# Reshaping a minibinder against Fusibacter thioredoxin

The target, thioredoxin from Fusibacter: MIELSKENFQEEVISKNGLVIVDFFGDGCEPCKALMPEFEAIASEFNGKAHFGKLNTTAERKLAISQRVLGIPTVVFYKDGQRIAECTKEAANRQVIVENILKHL

The starting 79-residue minibinder: GNSKKQKKRAKEYLKEMKEEALKKAPEEDKENVEIVFDMFKEALKKPKIDKYTLEQARMMAKEYGLEKYVKIIEELMAQ

In silico complex, binder last:
Amino acid sequence: MIELSKENFQEEVISKNGLVIVDFFGDGCEPCKALMPEFEAIASEFNGKAHFGKLNTTAERKLAISQRVLGIPTVVFYKDGQRIAECTKEAANRQVIVENILKHL
Amino acid sequence: GNSKKQKKRAKEYLKEMKEEALKKAPEEDKENVEIVFDMFKEALKKPKIDKYTLEQARMMAKEYGLEKYVKIIEELMAQ
């Protein structure tokens, strides 16, 4: 799983072929902390089938805004560089994330 | 209640806030200004305004020296 910033987002997400899933989180966000272990487990389960990244919205505020992140945690699904789905806050859970991955592989 | 009055006040100033932010923002930031004000507008429609959205709007207003609007947003956050 890759740490995303303004320096690698274009290469790792927008210009990346296939399915890329990004966990947008922030400092002091307890639901974000609870999600991260599940997101890492999912990333391991789909290794070689999809790409996984995380982005700290506290450190990369303008980048997160540019991706229309409206709350945290938010998981955004990109296919061939285009946003195709998202799940936010309580909808950002293992079941919803896995369902979206399987739907768009 | 007071939160309804403060929301109405924020809605009345929303267009003015956006226009002033667009004037001050560098060209590369103008799309983000549009996004933040869309988020803020949508957040004002909900009974409980998301803390993350309010913080993003406040930080943008502060970045561009829009202290009048910083105060309006902070009043909403104090709810």
């Amino acid at each position: 799983m890759i740490e995303l910033s303004k320096e690698n987002f274009q290469e790792e997400v927008i210009s990346k072929n296939g399915l890329v899933i990004v966990d947008f989180f922030g400092d002091g966000c307890e639901p974000c902390k609870a999600l991260m272990p599940e997101f890492e487990a999912i990333a391991s389960e789909f290794n070689g089938k999809a790409h996984f990244g995380k982005l700290n919205t506290t450190a990369e505020r303008k980048l997160a805004i540019s991706q229309r992140v409206l709350g945290i945690p938010t998981v955004v699904f990109y296919k061939d560089g285009q946003r195709i789905a998202e799940c936010t806050k309580e909808a950002a859970n293992r079941q919803v994330i896995v369902e979206n991955i399987l739907k768009h592989l | 209640g007071n939160s309804k009055k403060q929301k109405k006040r924020a809605k009345e100033y929303l267009k003015e806030m956006k226009e002033e932010a667009l004037k001050k923002a560098p060209e590369e930031d103008k799309e983000n200004v549009e996004i933040v004000f869309d988020m803020f507008k949508e957040a004002l429609k909900k009974p409980k305004i998301d803390k993350y959205t309010l913080e993003q709007a406040r930080m943008m207003a502060k970045e561009y020296g829009l202290e009048k609007y910083v105060k309006i947003i902070e009043e909403l956050m104090a709810q």

The site comprised the target's helical residues Arg61, Lys62, Ile65 and Ser66, plus loop residues Thr57, Arg68 through Ile72, and Lys89. The binder faced it with helices 2 and 3 and a loop. Nothing here was measured; every structure and effect was predicted.

## 1. Asp29Trp and Asp50Tyr

The binder's Asp29 (helix 2) and Asp50 (loop) formed salt bridges with target Lys62 and Lys89, respectively. Following their swap to tryptophan and tyrosine, predicted binding fell sharply relative to the start. No reliable bound arrangement emerged. Lost charge pairing or added bulk could have been responsible, at either position.

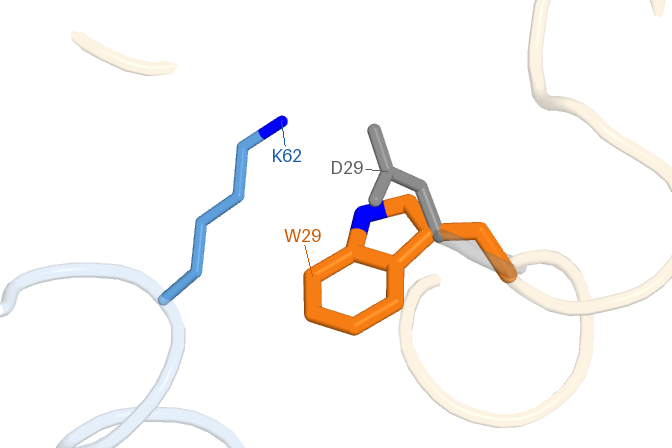
Asp29Trp overlaid on the earlier pose beside Lys62, with the old side chain gray, the new one orange and target residues blue. In every panel, a dashed line is a polar contact in that particular model; the description keeps to bonds found in a majority of the models.

## 2. Asn32Ser

The binder's Asn32, in helix 2, hydrogen-bonded to the backbone of target Lys62 and packed against Ile65 and Ser66. Were Asn32Ser adopted, the target was expected to be held far more weakly. Serine only grazed Lys62 and Ile65, probably being too short to bridge the gap. Binder Thr53 also lost a hydrogen bond, and Glu63 a salt bridge.

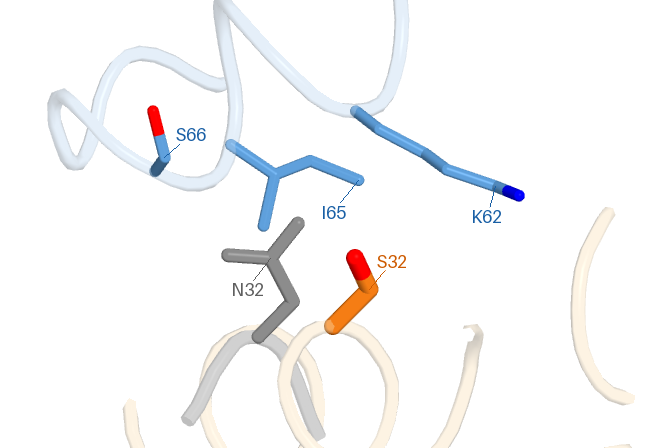
Asn32Ser beside target Lys62, Ile65 and Ser66.

## 3. Glu63Gln

The binder's Glu63, in helix 3, formed salt bridges with target Arg61 and Lys62. Glu63Gln was expected to weaken the complex greatly. Glutamine merely brushed Arg61, while binder Gln56 gained a hydrogen bond and Thr53 lost one. Because glutamine keeps glutamate's size, the missing charge was the likely cause.

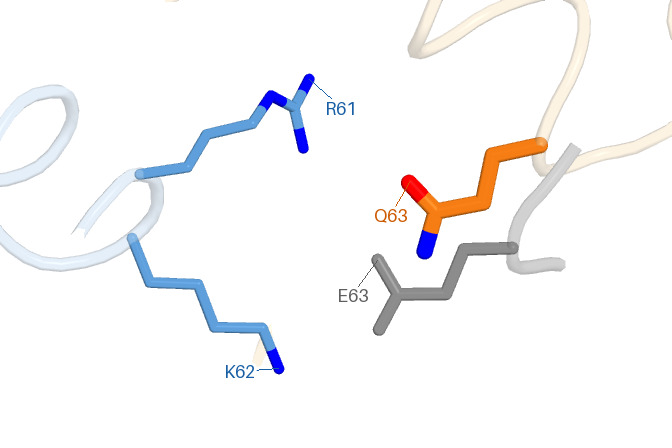
Glu63Gln beside target Arg61 and Lys62.

## 4. Ile35Val

The binder's Ile35, in helix 2, rested against target Ile65, Ser66 and Arg68. Here is what Ile35Val did: it lowered predicted affinity. Valine, one carbon smaller, kept Ile65 and Arg68 but lost Ser66, suggesting a looser fit.

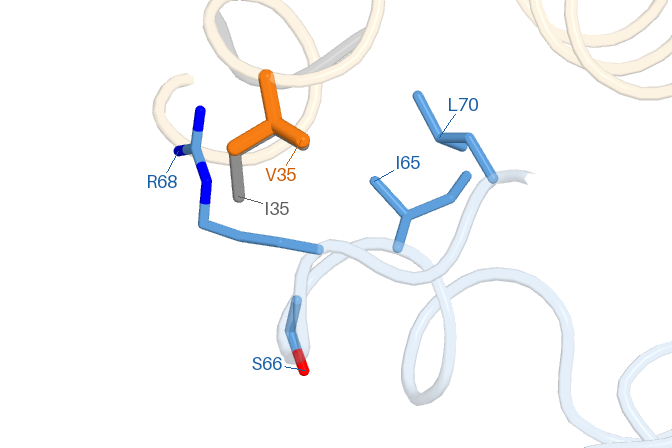
Ile35Val beside target Ile65, Ser66, Arg68 and Leu70.

## 5. Ile35Leu

This variant gave the same binder position leucine, which has isoleucine's size but branches differently. Ile35Leu weakened modelled binding. Leucine also missed target Ser66. Binder Tyr52 gained contacts with target Val69, and Gln56 with target Ile65, while Thr53 lost its hydrogen bond. Shape apparently mattered as well as volume.

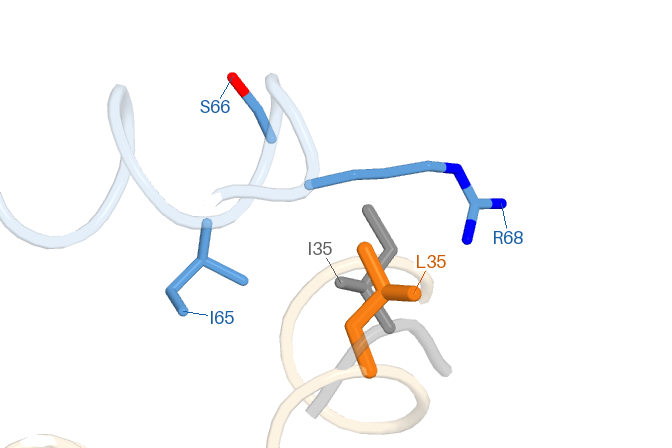
Ile35Leu beside target Ile65, Ser66 and Arg68.

## 6. Met59Leu and Ala61Leu

In binder helix 3, Met59 lay against target Arg61, while Ala61 had no lasting target contact. Together, Met59Leu and Ala61Leu brought a predicted affinity gain, and this variant became the running best. Leu59 still met the arginine, and Leu61 stayed clear of the target. The contacts did not explain the gain, and neither swap could be credited alone.

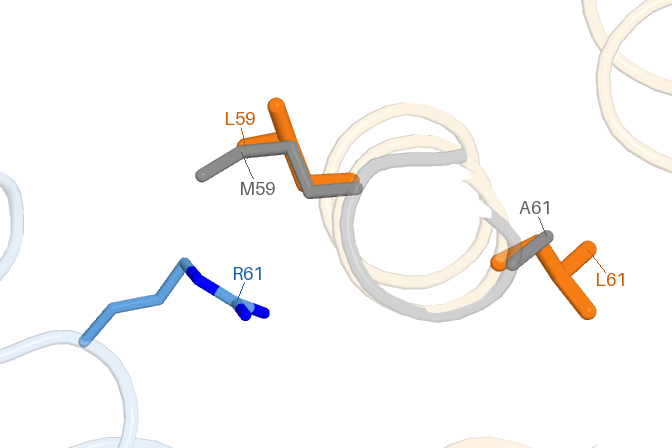
Met59Leu and Ala61Leu with target Arg61.

## 7. Tyr52His

In the running best, Tyr52 of helix 3 hydrogen-bonded to target Thr57 and covered Leu70, Gly71 and Ile72. Following Tyr52His, predicted binding was essentially unaltered, and tyrosine stayed. Histidine kept only Gly71 and Ile72. Binder Gln56 gained a hydrogen bond, Thr53 lost one, and Glu63 lost a salt bridge. A smaller aromatic ring seemed sufficient here.

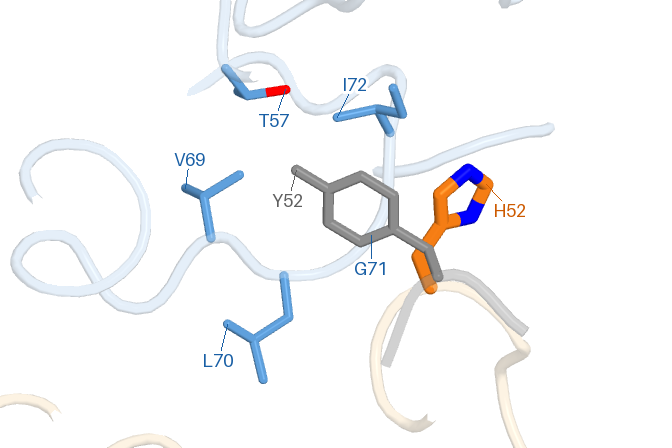
Tyr52His beside target Thr57 and Val69 through Ile72.

## 8. Thr53Val

The binder's Thr53, in helix 3, hydrogen-bonded to the backbone of target Leu70. With Thr53Val, the target was expected to be held more tightly, and the swap joined the running best. Valine only skimmed Leu70; binder Tyr52 lost its bond to target Thr57, and Gln56 its packing on Leu70. These losses did not explain the gain, though a nonpolar group may have suited the neighboring leucine better than a hydroxyl.

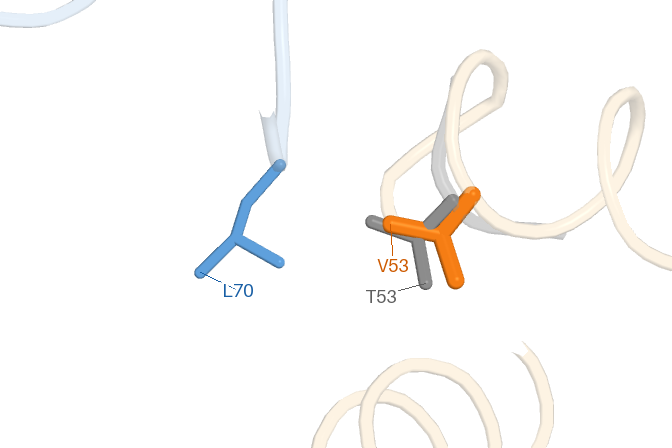
Thr53Val beside target Leu70.

## 9. Ile35Val in the updated binder

The binder's Ile35 still touched target Ile65, Ser66 and Arg68. Ile35Val was expected to weaken this complex. Valine again lost Ser66, although binder Tyr52 regained its bond to target Thr57. The preference for isoleucine thus appeared to survive the changes in helix 3.

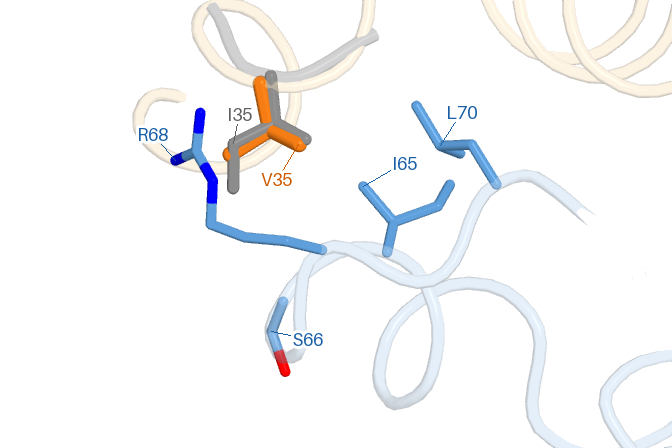
Ile35Val in the updated binder, beside target Ile65, Ser66, Arg68 and Leu70.

## 10. Ile35Met

Next, a flexible, unbranched methionine took the place of binder Ile35 against those three target residues. Ile35Met lowered predicted affinity steeply. Both Met35 and binder Asn32 lost their packing on target Ser66. All three replacements tried at position 35 were hydrophobic, so isoleucine's particular shape was probably what counted.

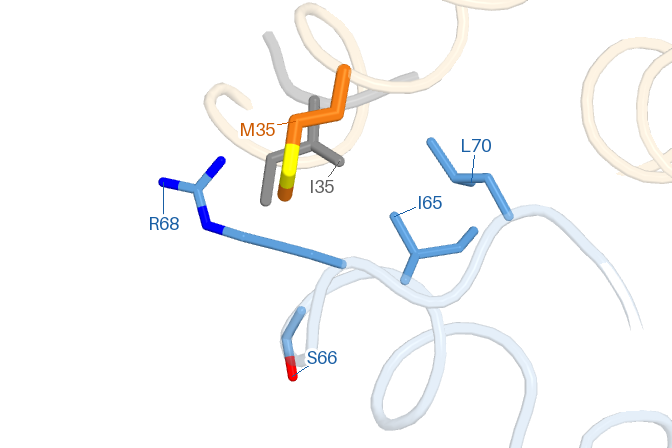
Ile35Met beside target Ile65, Ser66, Arg68 and Leu70.

## 11. Val53Met

The binder's Val53 made only glancing contact with target Leu70. Val53Met strengthened modelled binding and entered the running best. Methionine's own contact was just as light, but binder Val36 and Gln56 now packed on Leu70, and Tyr52 bonded to target Thr57 again. The benefit may have come indirectly, through better seating of these neighbors.

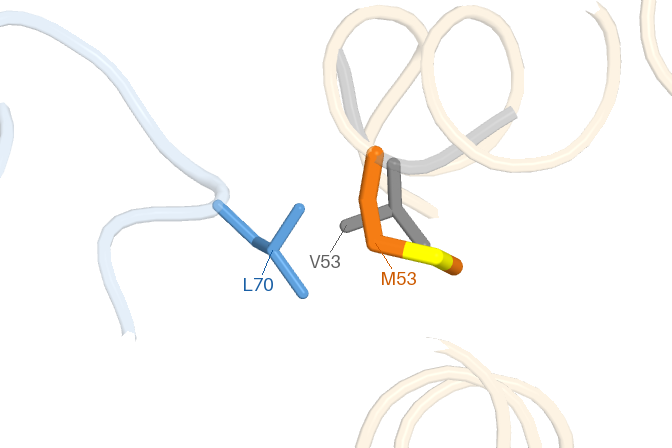
Val53Met beside target Leu70.

## 12. Asp50Trp and Tyr52Gln

Binder Asp50 paired with target Lys89, while Tyr52 bonded to target Thr57 and covered Leu70 through Ile72. Together, Asp50Trp and Tyr52Gln brought a large predicted affinity loss. Tryptophan found no stable partner, and glutamine made just a hydrogen bond to the backbone of target Gly71. Smaller shifts occurred elsewhere. Losing the salt bridge, the ring or both could have explained the drop.

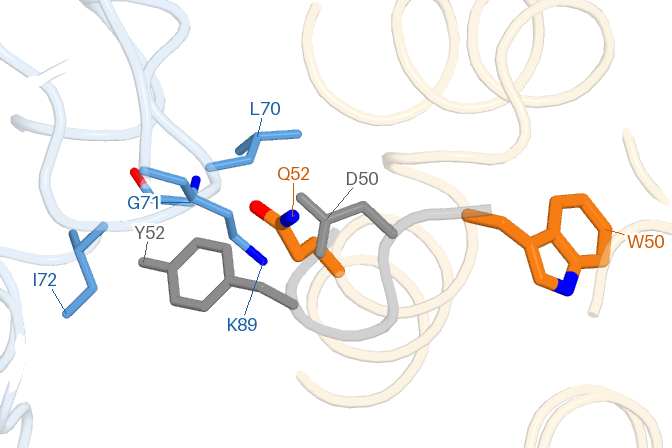
Asp50Trp and Tyr52Gln beside target Leu70, Gly71, Ile72 and Lys89, with the old binder overlaid on the new pose.

## 13. Lys8Ala

The binder's Lys8, in helix 1, had no persistent target contact. Following Lys8Ala, predicted binding was about the same, and lysine stayed. Alanine made no contact either, as might be expected away from the interface.

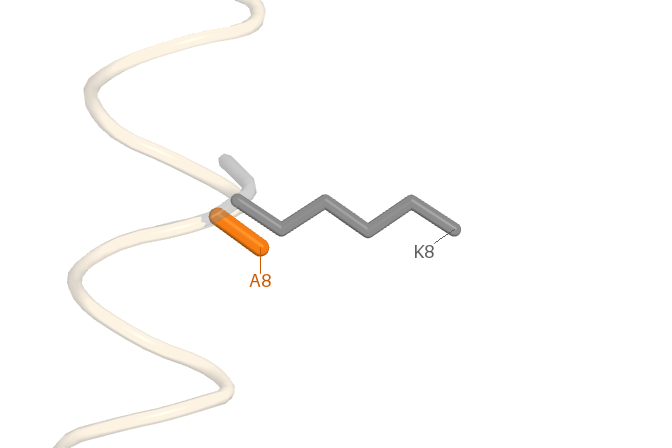
Lys8Ala, with no target residue near enough to draw.

## 14. Glu63Lys

This swap reversed the charge of binder Glu63, the partner of target Arg61 and Lys62. Were Glu63Lys adopted, the target was expected to be held much more weakly. The complex could not be modelled with confidence. Lysine presumably added repulsion to the loss of both salt bridges.

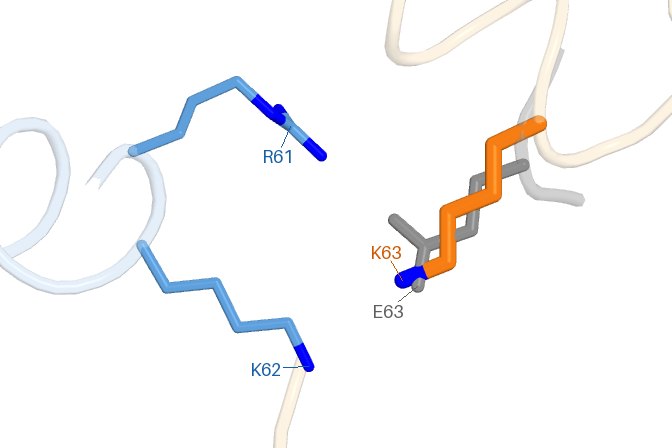
Glu63Lys beside target Arg61 and Lys62.

## 15. Asp29Ala and Met60Tyr

Binder Asp29 packed against target Lys62 and paired with its charge, while Met60 in helix 3 grazed target Arg61. Asp29Ala with Met60Tyr was expected to weaken the complex severely. Tyrosine reached target Ile65, but alanine made no lasting contact, and binder Asn32, Ile35 and Val36 each lost an interaction. Helix 2 may have loosened through the missing salt bridge or the added bulk.

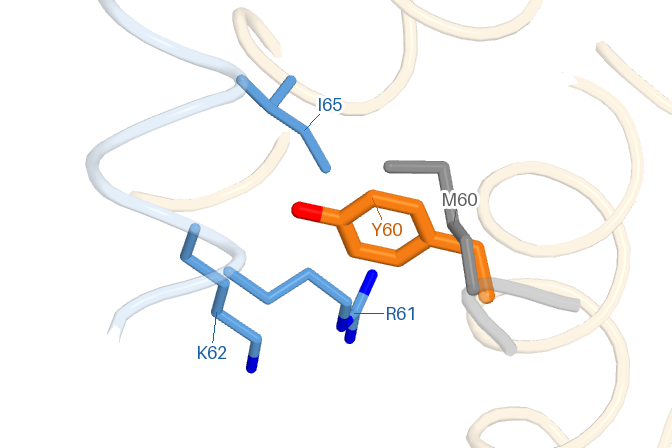
Met60Tyr beside target Arg61, Lys62 and Ile65.

## 16. Tyr52Leu and Met53Leu

Binder Tyr52 bonded to target Thr57 and covered Leu70 through Ile72, while Met53 brushed Leu70. Swapping both for leucine lowered predicted affinity drastically. Leu52 kept the packing but not the hydrogen bond, and Leu53 packed on Leu70, which binder Val36 no longer reached. Histidine had been tolerated without that bond, so the missing ring was a likelier culprit, though Met53Leu could also have been responsible.

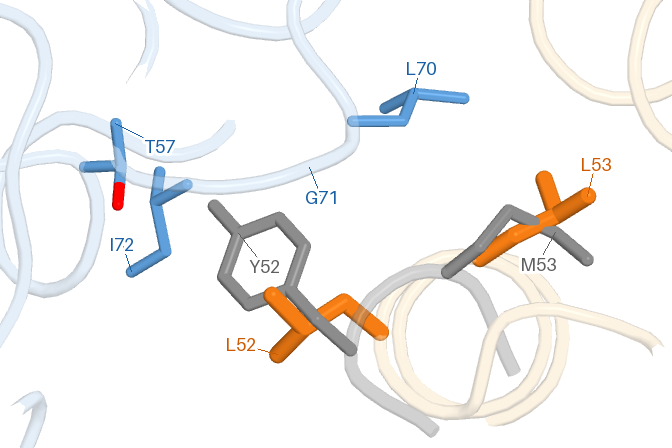
Tyr52Leu and Met53Leu beside target Thr57, Leu70, Gly71 and Ile72.

## 17. Met39Gly

The binder's Met39, in helix 2, lay against target Leu70. Met39Gly strengthened modelled binding and was carried into the running best. Glycine hardly touched Leu70, and binder Val36 and Gln56 lost contact with it, but Ile35 now packed there. Removing the side chain may have let the target loop settle toward Ile35.

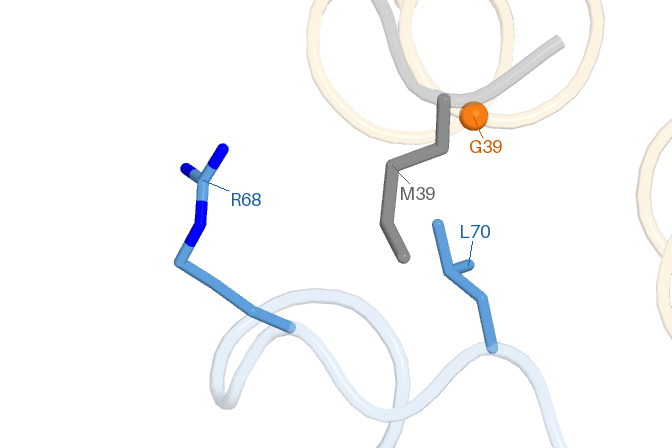
Met39Gly beside target Arg68 and Leu70.

## 18. Glu63Phe

This swap put an aromatic ring where binder Glu63 paired with target Arg61 and Lys62. Glu63Phe brought a large predicted affinity loss. No trustworthy bound structure emerged. Like glutamine and lysine, phenylalanine lacked the negative charge that this basic pair apparently required.

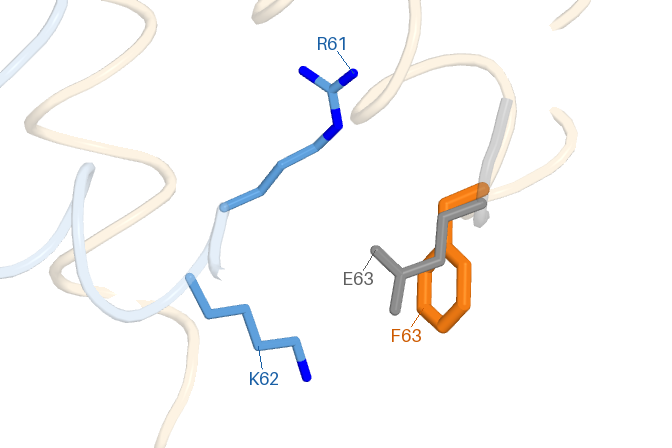
Glu63Phe beside target Arg61 and Lys62.

## The final design

The best design overall was variant 17: GNSKKQKKRAKEYLKEMKEEALKKAPEEDKENVEIVFDGFKEALKKPKIDKYMLEQARLMLKEYGLEKYVKIIEELMAQ

It carried Met39Gly, Thr53Met (by way of valine), Met59Leu and Ala61Leu. Its interface was modelled confidently, and its predicted binding was far stronger than that of the start.

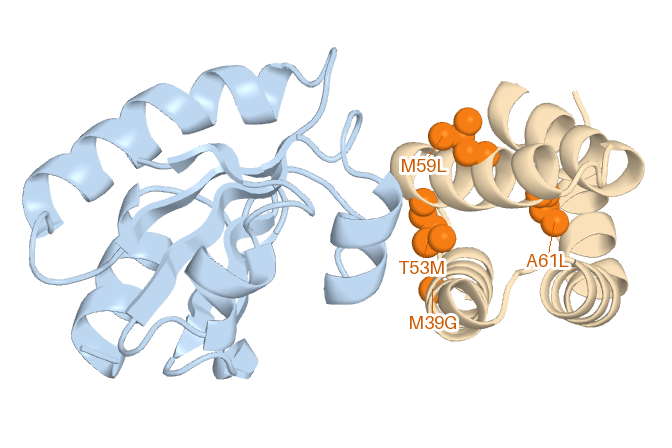
The final complex, with the target pale blue, the binder pale orange and side chains differing from the start as orange spheres.

## What this target wants from a binder

The predictions favored acidic residues opposite the target's basic ones. The clearest case was binder Glu63, facing target Arg61 and Lys62. Binder Asp29 and Asp50, facing target Lys62 and Lys89, also seemed worth keeping, although they were changed only in double swaps.

Around target Ile65, the predictions favored a precise fit, with binder Asn32 reaching the target backbone and Ile35 packing alongside the untested Val36. Along the target's Leu70 loop, they favored an aromatic ring at binder position 52, methionine over valine or threonine at 53, and glycine over methionine at 39. Binder Gln56 and Leu59 lay against target Arg61, with Leu59 favored only jointly with binder Leu61.

The predictions argued against removing the interface's negative charges, shortening Asn32 or reshaping Ile35, and more tentatively against losing the ring at position 52.